Designing a minibinder against a recombinase catalytic domain

The site posed a problem of mixed chemistry. On this resolvase/invertase-type recombinase catalytic domain-containing protein from Xanthomonadaceae, a largely helical surface carried glutamates along one stretch and arginines along another, with histidines and hydrophobic side chains among them. A binder had to lie against all of these while competing with water for the charged groups.

Target sequence: MISLPPDTHLVFEDRPGYLYARVSGPRDNRDISIAYWTLVAEQVRLRQARKLMVVEALGEREGDYEVPFMVDALIEMGLDKIQVAFVVNRIDILGAMEHGEILALERGANGRVFDNASVAERWLRHGGS

The starting design was a 75-residue helical minibinder: HKTPKEQKNERLLAEAKVTTAQIEDNAVELEKAIAQVKKDSGTPSEPQARNLKRLIIKIRKGIENLVYLVKDLQA

Predicted structure:
């Protein structure tokens, strides 16, 4: 069973045309990332979502991102098969997340990183063809 | 005063201005990155190639967002 630390919160909303998920908390590390993405992927499967927005509102990263490892993990969870918008508000992580976006695109995934939820939502509405 | 549609369109046009400025900034950074490759060896290293791709993708995303904004303005 996968669980999050008590001070890390993950909420879901069924929005018109996509599944919305928001993760918040004071810490960010690899274990937290794996845990919340696993829970997100479970909800994508259970709800048969084709489009997903994930908004991350975590604190500073403890340790390395290990970007290729995380991309591989998300693909193994099946998230490469749907349109995924990943929204981050922190400038300091954007470069690492954009590196992951490039790797995902090279592997045929339909995922994109944004720093603005309105832009992400617009892409989910128009960009999935 | 303004109708809800007029207020929405003002916000969309403001977003278009911001997006245009971001495209311009990314194009400037891309020019700098290309110039640095030429200065170094003319062949980008792996980190340089990744950065060029990153900047090109950001420009493409900006252009696509402008297309989508026009669709929303027309609705």
């Amino acid at each position: 069973m996968i669980s999050l630390p008590p001070d890390t919160h993950l909420v879901f909303e069924d929005r018109p045309g996509y599944l919305y998920a928001r993760v918040s908390g004071p810490r960010d590390n690899r274990d937290i990332s794996i845990a919340y993405w696993t829970l997100v992927a479970e909800q994508v499967r259970l709800r048969q979502a084709r489009k997903l927005m994930v908004v991350e509102a975590l604190g500073e990263r403890e340790g390395d991102y290990e970007v290729p490892f995380m991309v591989d993990a998300l693909i193994e969870m099946g998230l490469d098969k749907i349109q995924v918008a990943f929204v981050v508000n922190r400038i300091d992580i954007l470069g690492a997340m954009e590196h992951g976006e490039i790797l995902a695109l090279e592997r045929g995934a339909n995922g994109r990183v944004f720093d603005n939820a309105s832009v992400a939502e617009r892409w989910l509405r128009h960009g999935g063809s | 005063h303004k109708t809800p549609k007029e207020q929405k369109n003002e916000r969309l046009l403001a977003e278009a201005k911001v997006t245009t400025a971001q495209i311009e900034d990314n194009a400037v950074e891309l020019e700098k990155a290309i110039a640095q490759v030429k200065k170094d060896s003319g062949t980008p290293s792996e980190p340089q190639a990744r950065n060029l791709k990153r900047l090109i993708i950001k420009i493409r995303k900006g252009i696509e967002n402008l297309v989508y904004l026009v669709k929303d303005l027309q609705a």

All structures and outcomes here were computed, and none was confirmed by experiment. Each trial was compared with the baseline, meaning the best design up to that point, and every mutation was made in the binder.

Trial 1. K58R exchanged one basic residue for another on the binder's second helix, where the lysine formed a salt bridge with target E98. Predicted affinity increased, and the variant became the baseline. The arginine kept the salt bridge and also packed against E98, probably because its broad guanidinium group offered more contact surface than the lysine's amine.

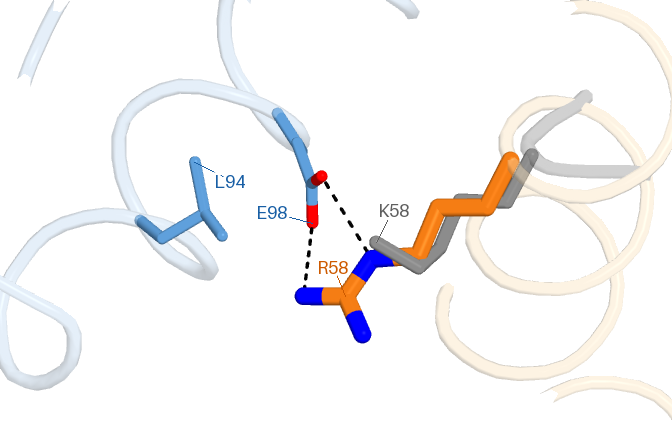
Binder mutation K58R, with the old side chain in gray, the new one in orange, and target L94 and E98 in blue. Only one of the repeated predictions is pictured each time, with dashes for its possible hydrogen bonds; the text goes by what most predictions agree on, which may be fewer bonds.

Trial 2. E15D shortened a first-helix glutamate that paired with target R122, while I57K replaced a second-helix isoleucine that rested on target I102. The modelled interface deteriorated sharply, and the pair was dropped. D15 still reached R122, and K57 lay against target E101 without forming a salt bridge. Placing a charge at a hydrophobic contact may have been costly, but the shorter acid could also have contributed.

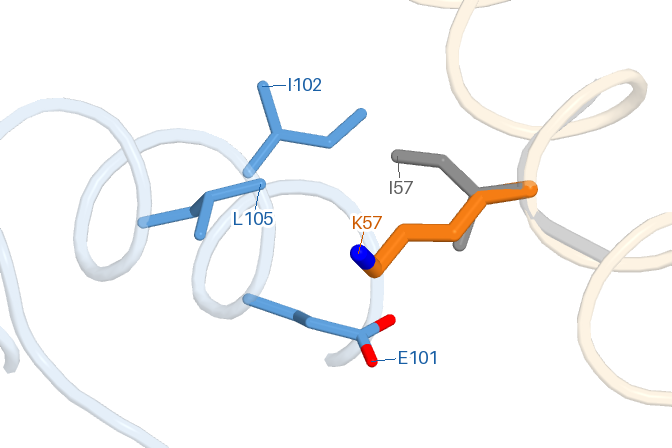
I57K on the binder, with target E101, I102 and L105.

Trial 3. I57L changed only the branching of the side chain that met target I102. The modelled interface improved, so leucine was carried forward alongside R58. It packed against target E101, as the lysine had, so that contact alone could not explain the gain. Leucine may simply have fitted the space better while keeping the position nonpolar.

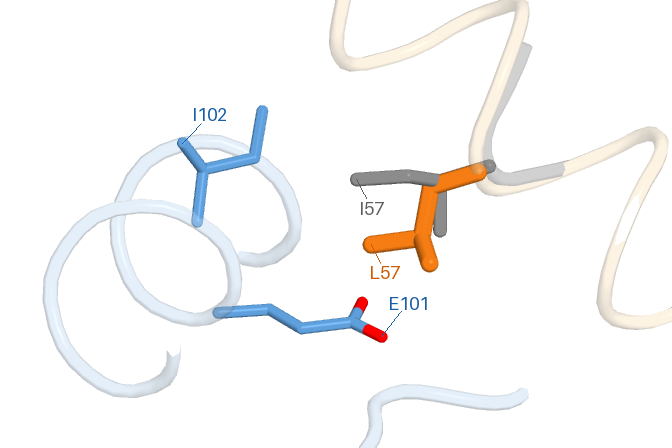
Binder mutation I57L beside target E101 and I102.

Trial 4. D72Q removed the negative charge near the end of the second helix, where the aspartate formed salt bridges with target R122 and R125 and a hydrogen bond with target H126. A large decrease in predicted affinity followed, and D72 stayed. The variant could not be placed reliably on the target, leaving its contacts unknown. A neutral amide was presumably a poor substitute for a carboxylate among those arginines.

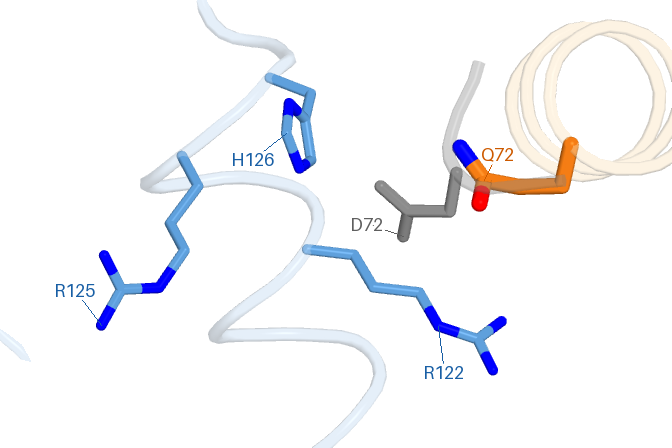
Binder mutation D72Q with target R122, R125 and H126.

Trial 5. L12Y put an aromatic ring on the first helix, at a leucine that only grazed target R122. Predicted affinity was essentially unchanged, and the baseline stood. The tyrosine made similarly faint contact with R122, suggesting that the position lay too near the rim for extra bulk to matter.

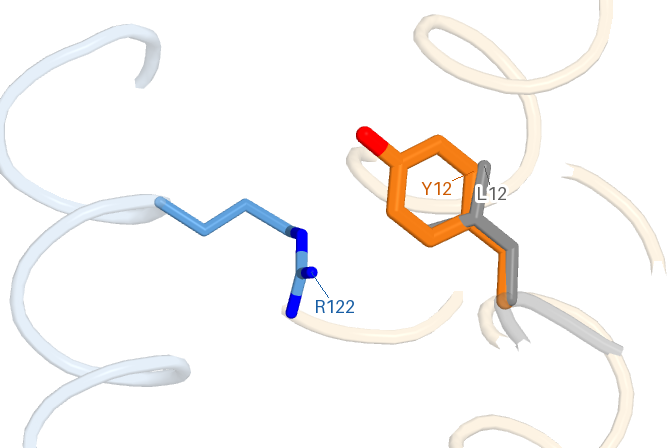
L12Y on the binder, shown with target R122.

Trial 6. R54H replaced a second-helix arginine that both packed against target E98 and paired with its charge. The modelled interface deteriorated badly, and the arginine was retained. The histidine merely brushed target G95, E98, H99 and I102, probably being too short and too weakly charged to do the same job. Elsewhere, binder L57 gained packing on I102 and binder K61 a salt bridge to E98, evidently without making up the loss.

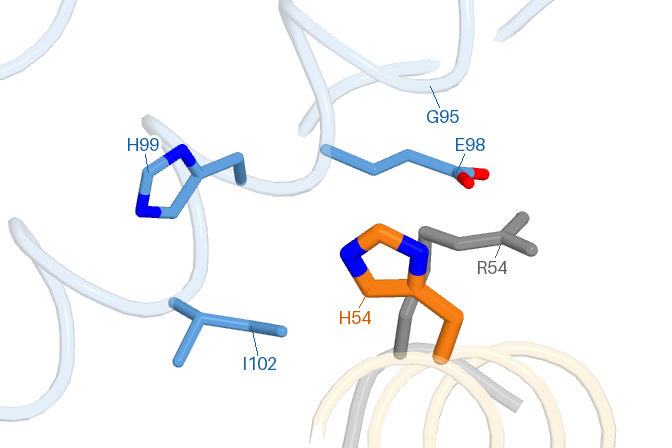
Binder mutation R54H among target G95, E98, H99 and I102.

Trial 7. R50G and N65M were made together on the second helix. R50 had packed against target H99 and hydrogen-bonded to it, while N65 had touched target V119 and hydrogen-bonded to target R122. Predicted affinity decreased steeply, and neither was kept. G50 made no lasting contact, and M65 lay against target V119, R122 and W123 without the hydrogen bond. Lost polar contacts or glycine's tendency to loosen a helix could have been responsible, but the effects could not be separated.

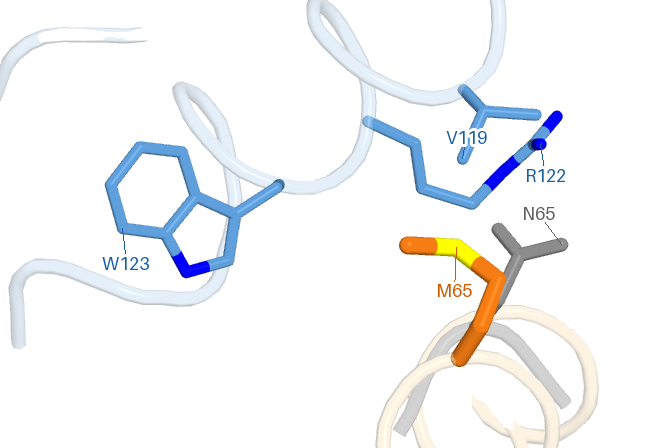
N65M on the binder, with target V119, R122 and W123.

Trial 8. E15R reversed the charge of the first-helix residue that formed a salt bridge with target R122. The result was a severe deterioration of the modelled interface, so E15 remained. No dependable binding arrangement emerged. The likely cause was that an attraction to R122 had become a repulsion.

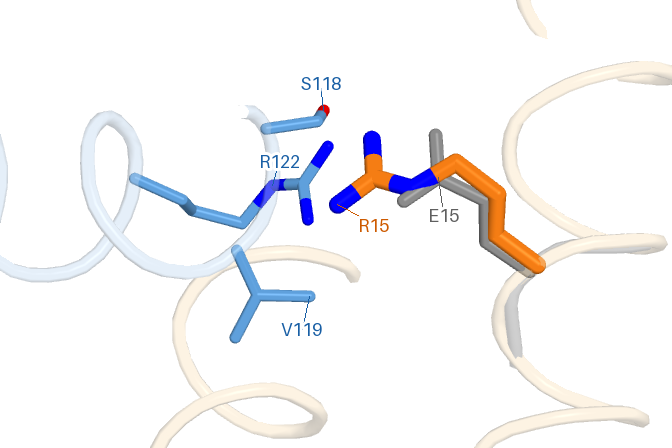
The E15R variant laid onto the baseline's pose, with target S118, V119 and R122.

Trial 9. L12D introduced an acid at the first-helix leucine that skirted target R122. The modelled interface was about as good as before, and the mutation was not adopted. D12 did form a salt bridge with R122, and binder R60 no longer sat close to the like charge of target R112. Perhaps an exposed ion pair added little when R122 already had binder E15 and D72 as partners.

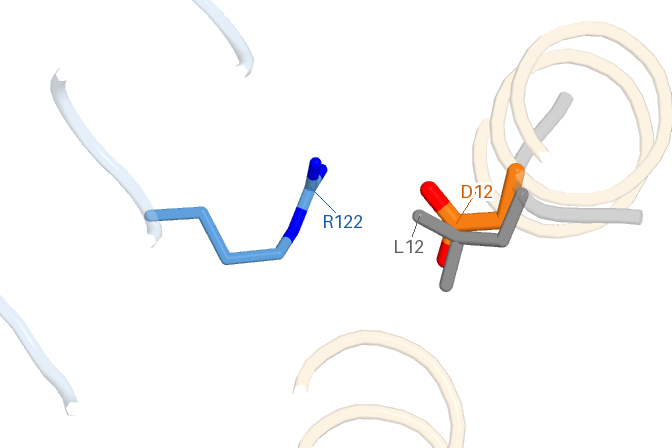
Binder mutation L12D next to target R122.

Trial 10. Y68R replaced the second-helix tyrosine that nestled against target R122, W123 and H126. Predicted affinity decreased greatly, and the tyrosine was kept. The prediction gave no trustworthy placement for this variant. Arginine would have removed the aromatic ring and brought positive charge into an already basic region, and either could have been damaging.

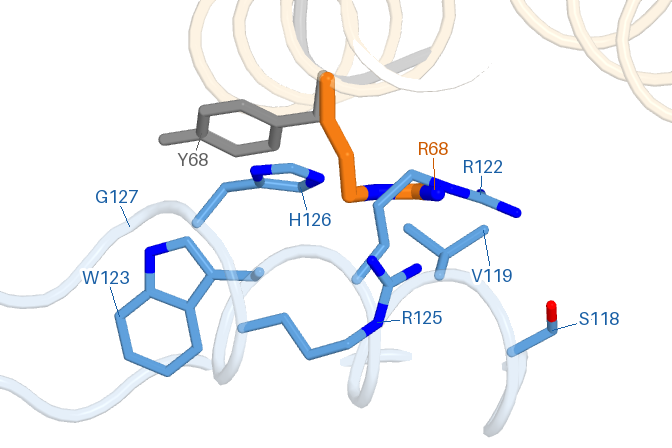
The Y68R variant superimposed on the baseline's pose, with target residues including R122, W123, R125 and H126.

Trial 11. A14K added a long, charged side chain at a first-helix alanine that had no consistent contact with the target. Predicted affinity held about level, leaving the baseline as it was. The lysine found no regular partner either, and presumably remained in solvent.

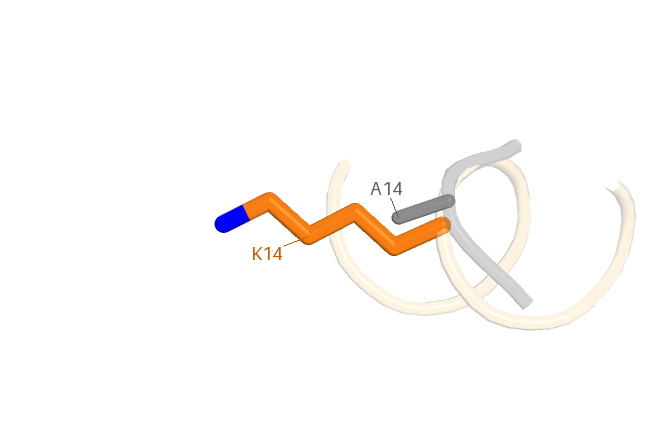
Binder mutation A14K, with no target residue near enough to be drawn.

Trial 12. E64K reversed the charge of a second-helix glutamate paired with target R112. The modelled interface deteriorated, and the lysine was rejected. K64 had no stable contact with the target, although binder L57 picked up packing on target L105 and binder Y68 on target G127. Loss of the salt bridge to R112 was the simplest explanation.

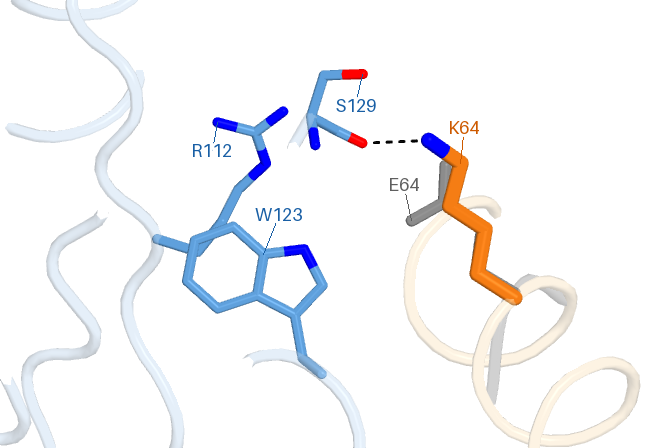
E64K on the binder, with target R112, W123 and S129.

Trial 13. N65W put the largest side chain in place of the asparagine that sat against target V119 and hydrogen-bonded to target R122. There was a steep decrease in predicted affinity, and N65 was retained. The binder's position on the target became too uncertain to read contacts from. An indole was probably too bulky for this spot, and it could not have accepted a hydrogen bond as the amide could.

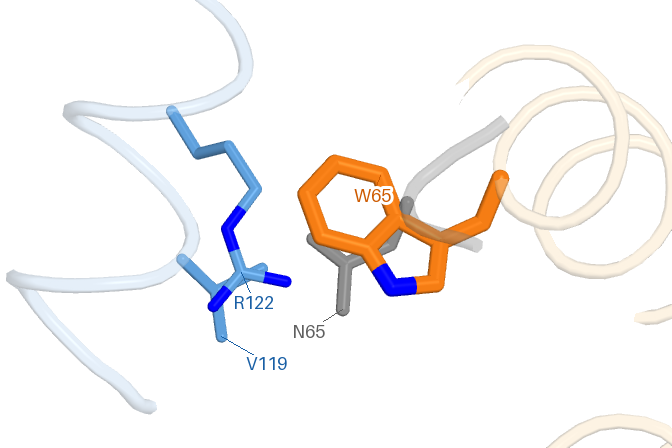
The N65W variant overlaid on the baseline's pose, with target V119 and R122.

Trial 14. Y68T substituted a small polar residue for the ring lying against target R122, W123 and H126. The modelled interface deteriorated greatly, and the baseline was unchanged. Threonine hydrogen-bonded to R122 and still touched R122 and H126, but no longer reached W123. Binder N65 lost its packing on target V119, binder D72 traded its salt bridge with R122 for simple packing, and binder K61 gained a salt bridge to target E98. Taken with Y68R, this suggested that the ring both supplied packing and supported its neighbours' contacts.

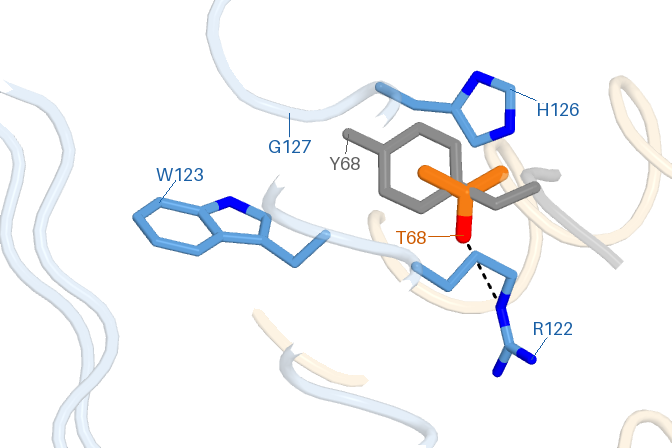
Binder mutation Y68T with target R122, W123, H126 and G127.

Trial 15. E15Q neutralized the first-helix partner of target R122, and R54K replaced the arginine that packed and paired with target E98. Predicted affinity decreased, so both were set aside. Q15 held R122 through a hydrogen bond and K54 still lay against E98, but neither formed a salt bridge. Weaker electrostatic attraction at either position could have accounted for the result.

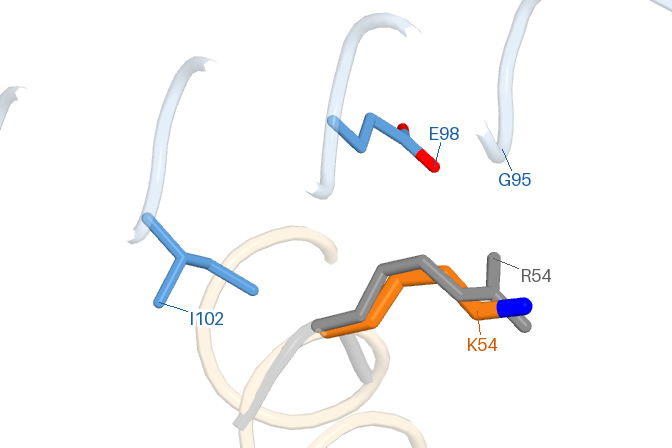
R54K on the binder, with target G95, E98 and I102.

Trial 16. R50I and R60E replaced two arginines on the second helix. R50 had packed against and hydrogen-bonded to target H99, whereas R60 had sat near the like charge of target R112. Predicted affinity increased, and both mutations entered the baseline. I50 kept the packing on H99, E60 only just reached R112, and binder L57 gained contact with target I102. Relief of repulsion and a nonpolar contact at H99 were both plausible contributions, though neither mutation was tested alone.

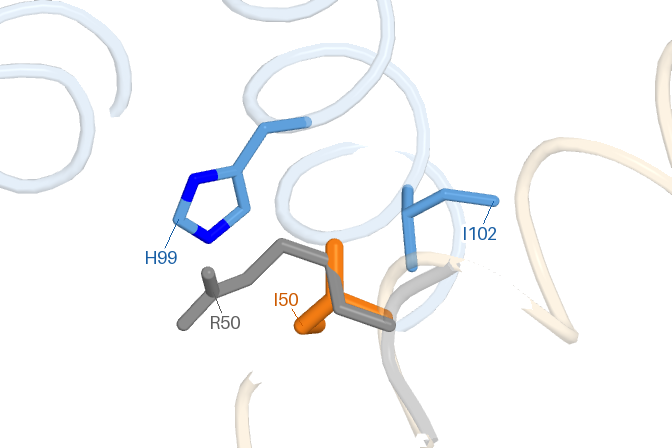
Binder mutation R50I beside target H99 and I102.

Trial 17. E64D took one methylene out of the acid that formed a salt bridge with target R112. The modelled interface improved, and the aspartate was carried forward. The salt bridge persisted, so this residue's contacts did not explain the difference. A shorter side chain may have given up less freedom in holding the arginine.

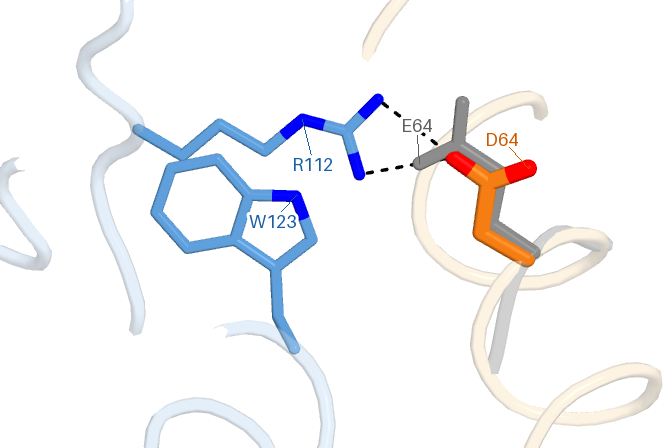
E64D on the binder, with target R112 and W123.

Trial 18. R58Y placed an aromatic ring where the arginine both lay against target E98 and formed a salt bridge with it. Predicted affinity decreased sharply, and R58 stayed. The tyrosine preserved the packing but could not form the ion pair. Since lysine and arginine had both supplied one, positive charge appeared to be the main requirement here.

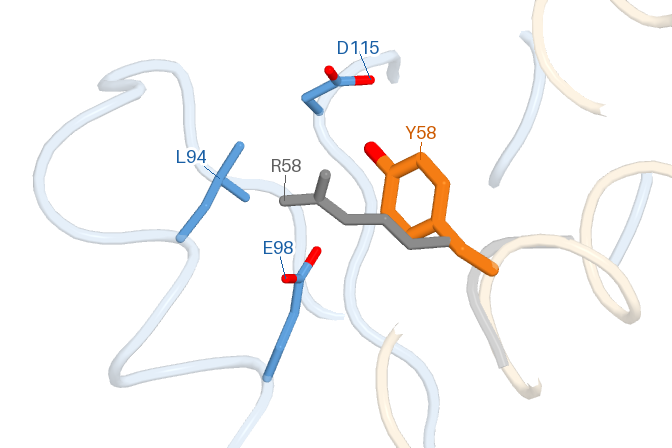
Binder mutation R58Y with target L94, E98 and D115.

Trial 19. E60Q removed the charge from a glutamate that, in the current baseline, formed a salt bridge with target R112. No appreciable change in the modelled interface resulted, and E60 was retained. The glutamine made only glancing contact with R112, and binder L57 lost its packing on target L105. The salt bridge therefore seemed dispensable, and any benefit from R60E had more likely come from removing the arginine.

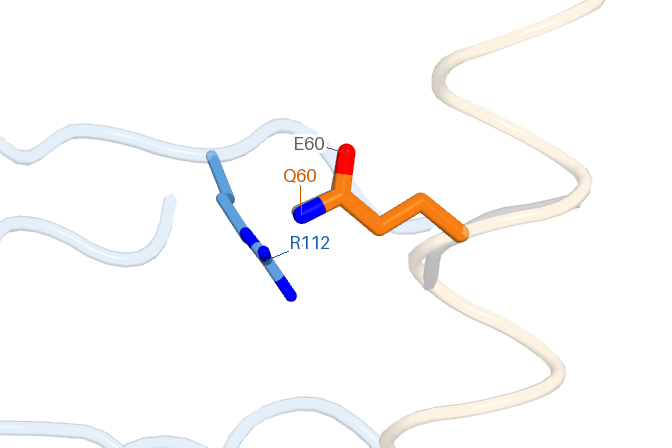
E60Q on the binder, shown with target R112.

The best design overall was the one from trial 17, which carried R50I, I57L, K58R, R60E and E64D. Its predicted affinity was far higher than that of the start, and its interface was modelled with confidence.

Final sequence: HKTPKEQKNERLLAEAKVTTAQIEDNAVELEKAIAQVKKDSGTPSEPQAINLKRLILRIEKGIDNLVYLVKDLQA

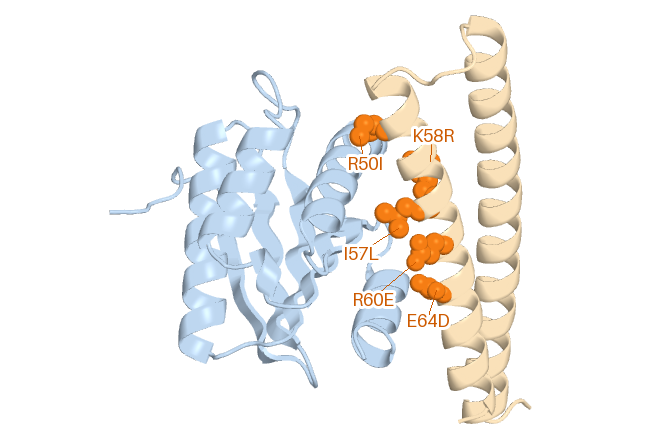
The whole final complex, with the target in pale blue, the binder in pale orange, and the side chains that differ from the start as orange spheres.

The predictions favored a binder whose second helix mirrored the target's charges. Facing the acidic stretch, they preferred arginine at binder positions 54 and 58, each packing and pairing with target E98. Binder K53 paired with target E106, and binder K61 paired with target E101 while hydrogen-bonding to the backbone of target V113, although neither lysine was varied. Among these charges, leucine suited position 57, against target E101, I102 and L105, and isoleucine was accommodated at position 50, against target H99.

Facing the basic stretch, the predictions favored acids on the binder: aspartate at 64 for target R112, glutamate at 15 for target R122, and aspartate at 72 for target R122 and R125. Glutamate and glutamine served about equally at 60. They also favored tyrosine at 68, lying against target R122, W123 and H126, and a compact, hydrogen-bonding asparagine at 65. The substitutions tried at binder positions 12 and 14 made little difference. The changes to avoid were positive charge at 15 or 64, and probably at 60, loss of the charge at 54, 58 or 72, a bulky residue at 65, and removal of the ring at 68.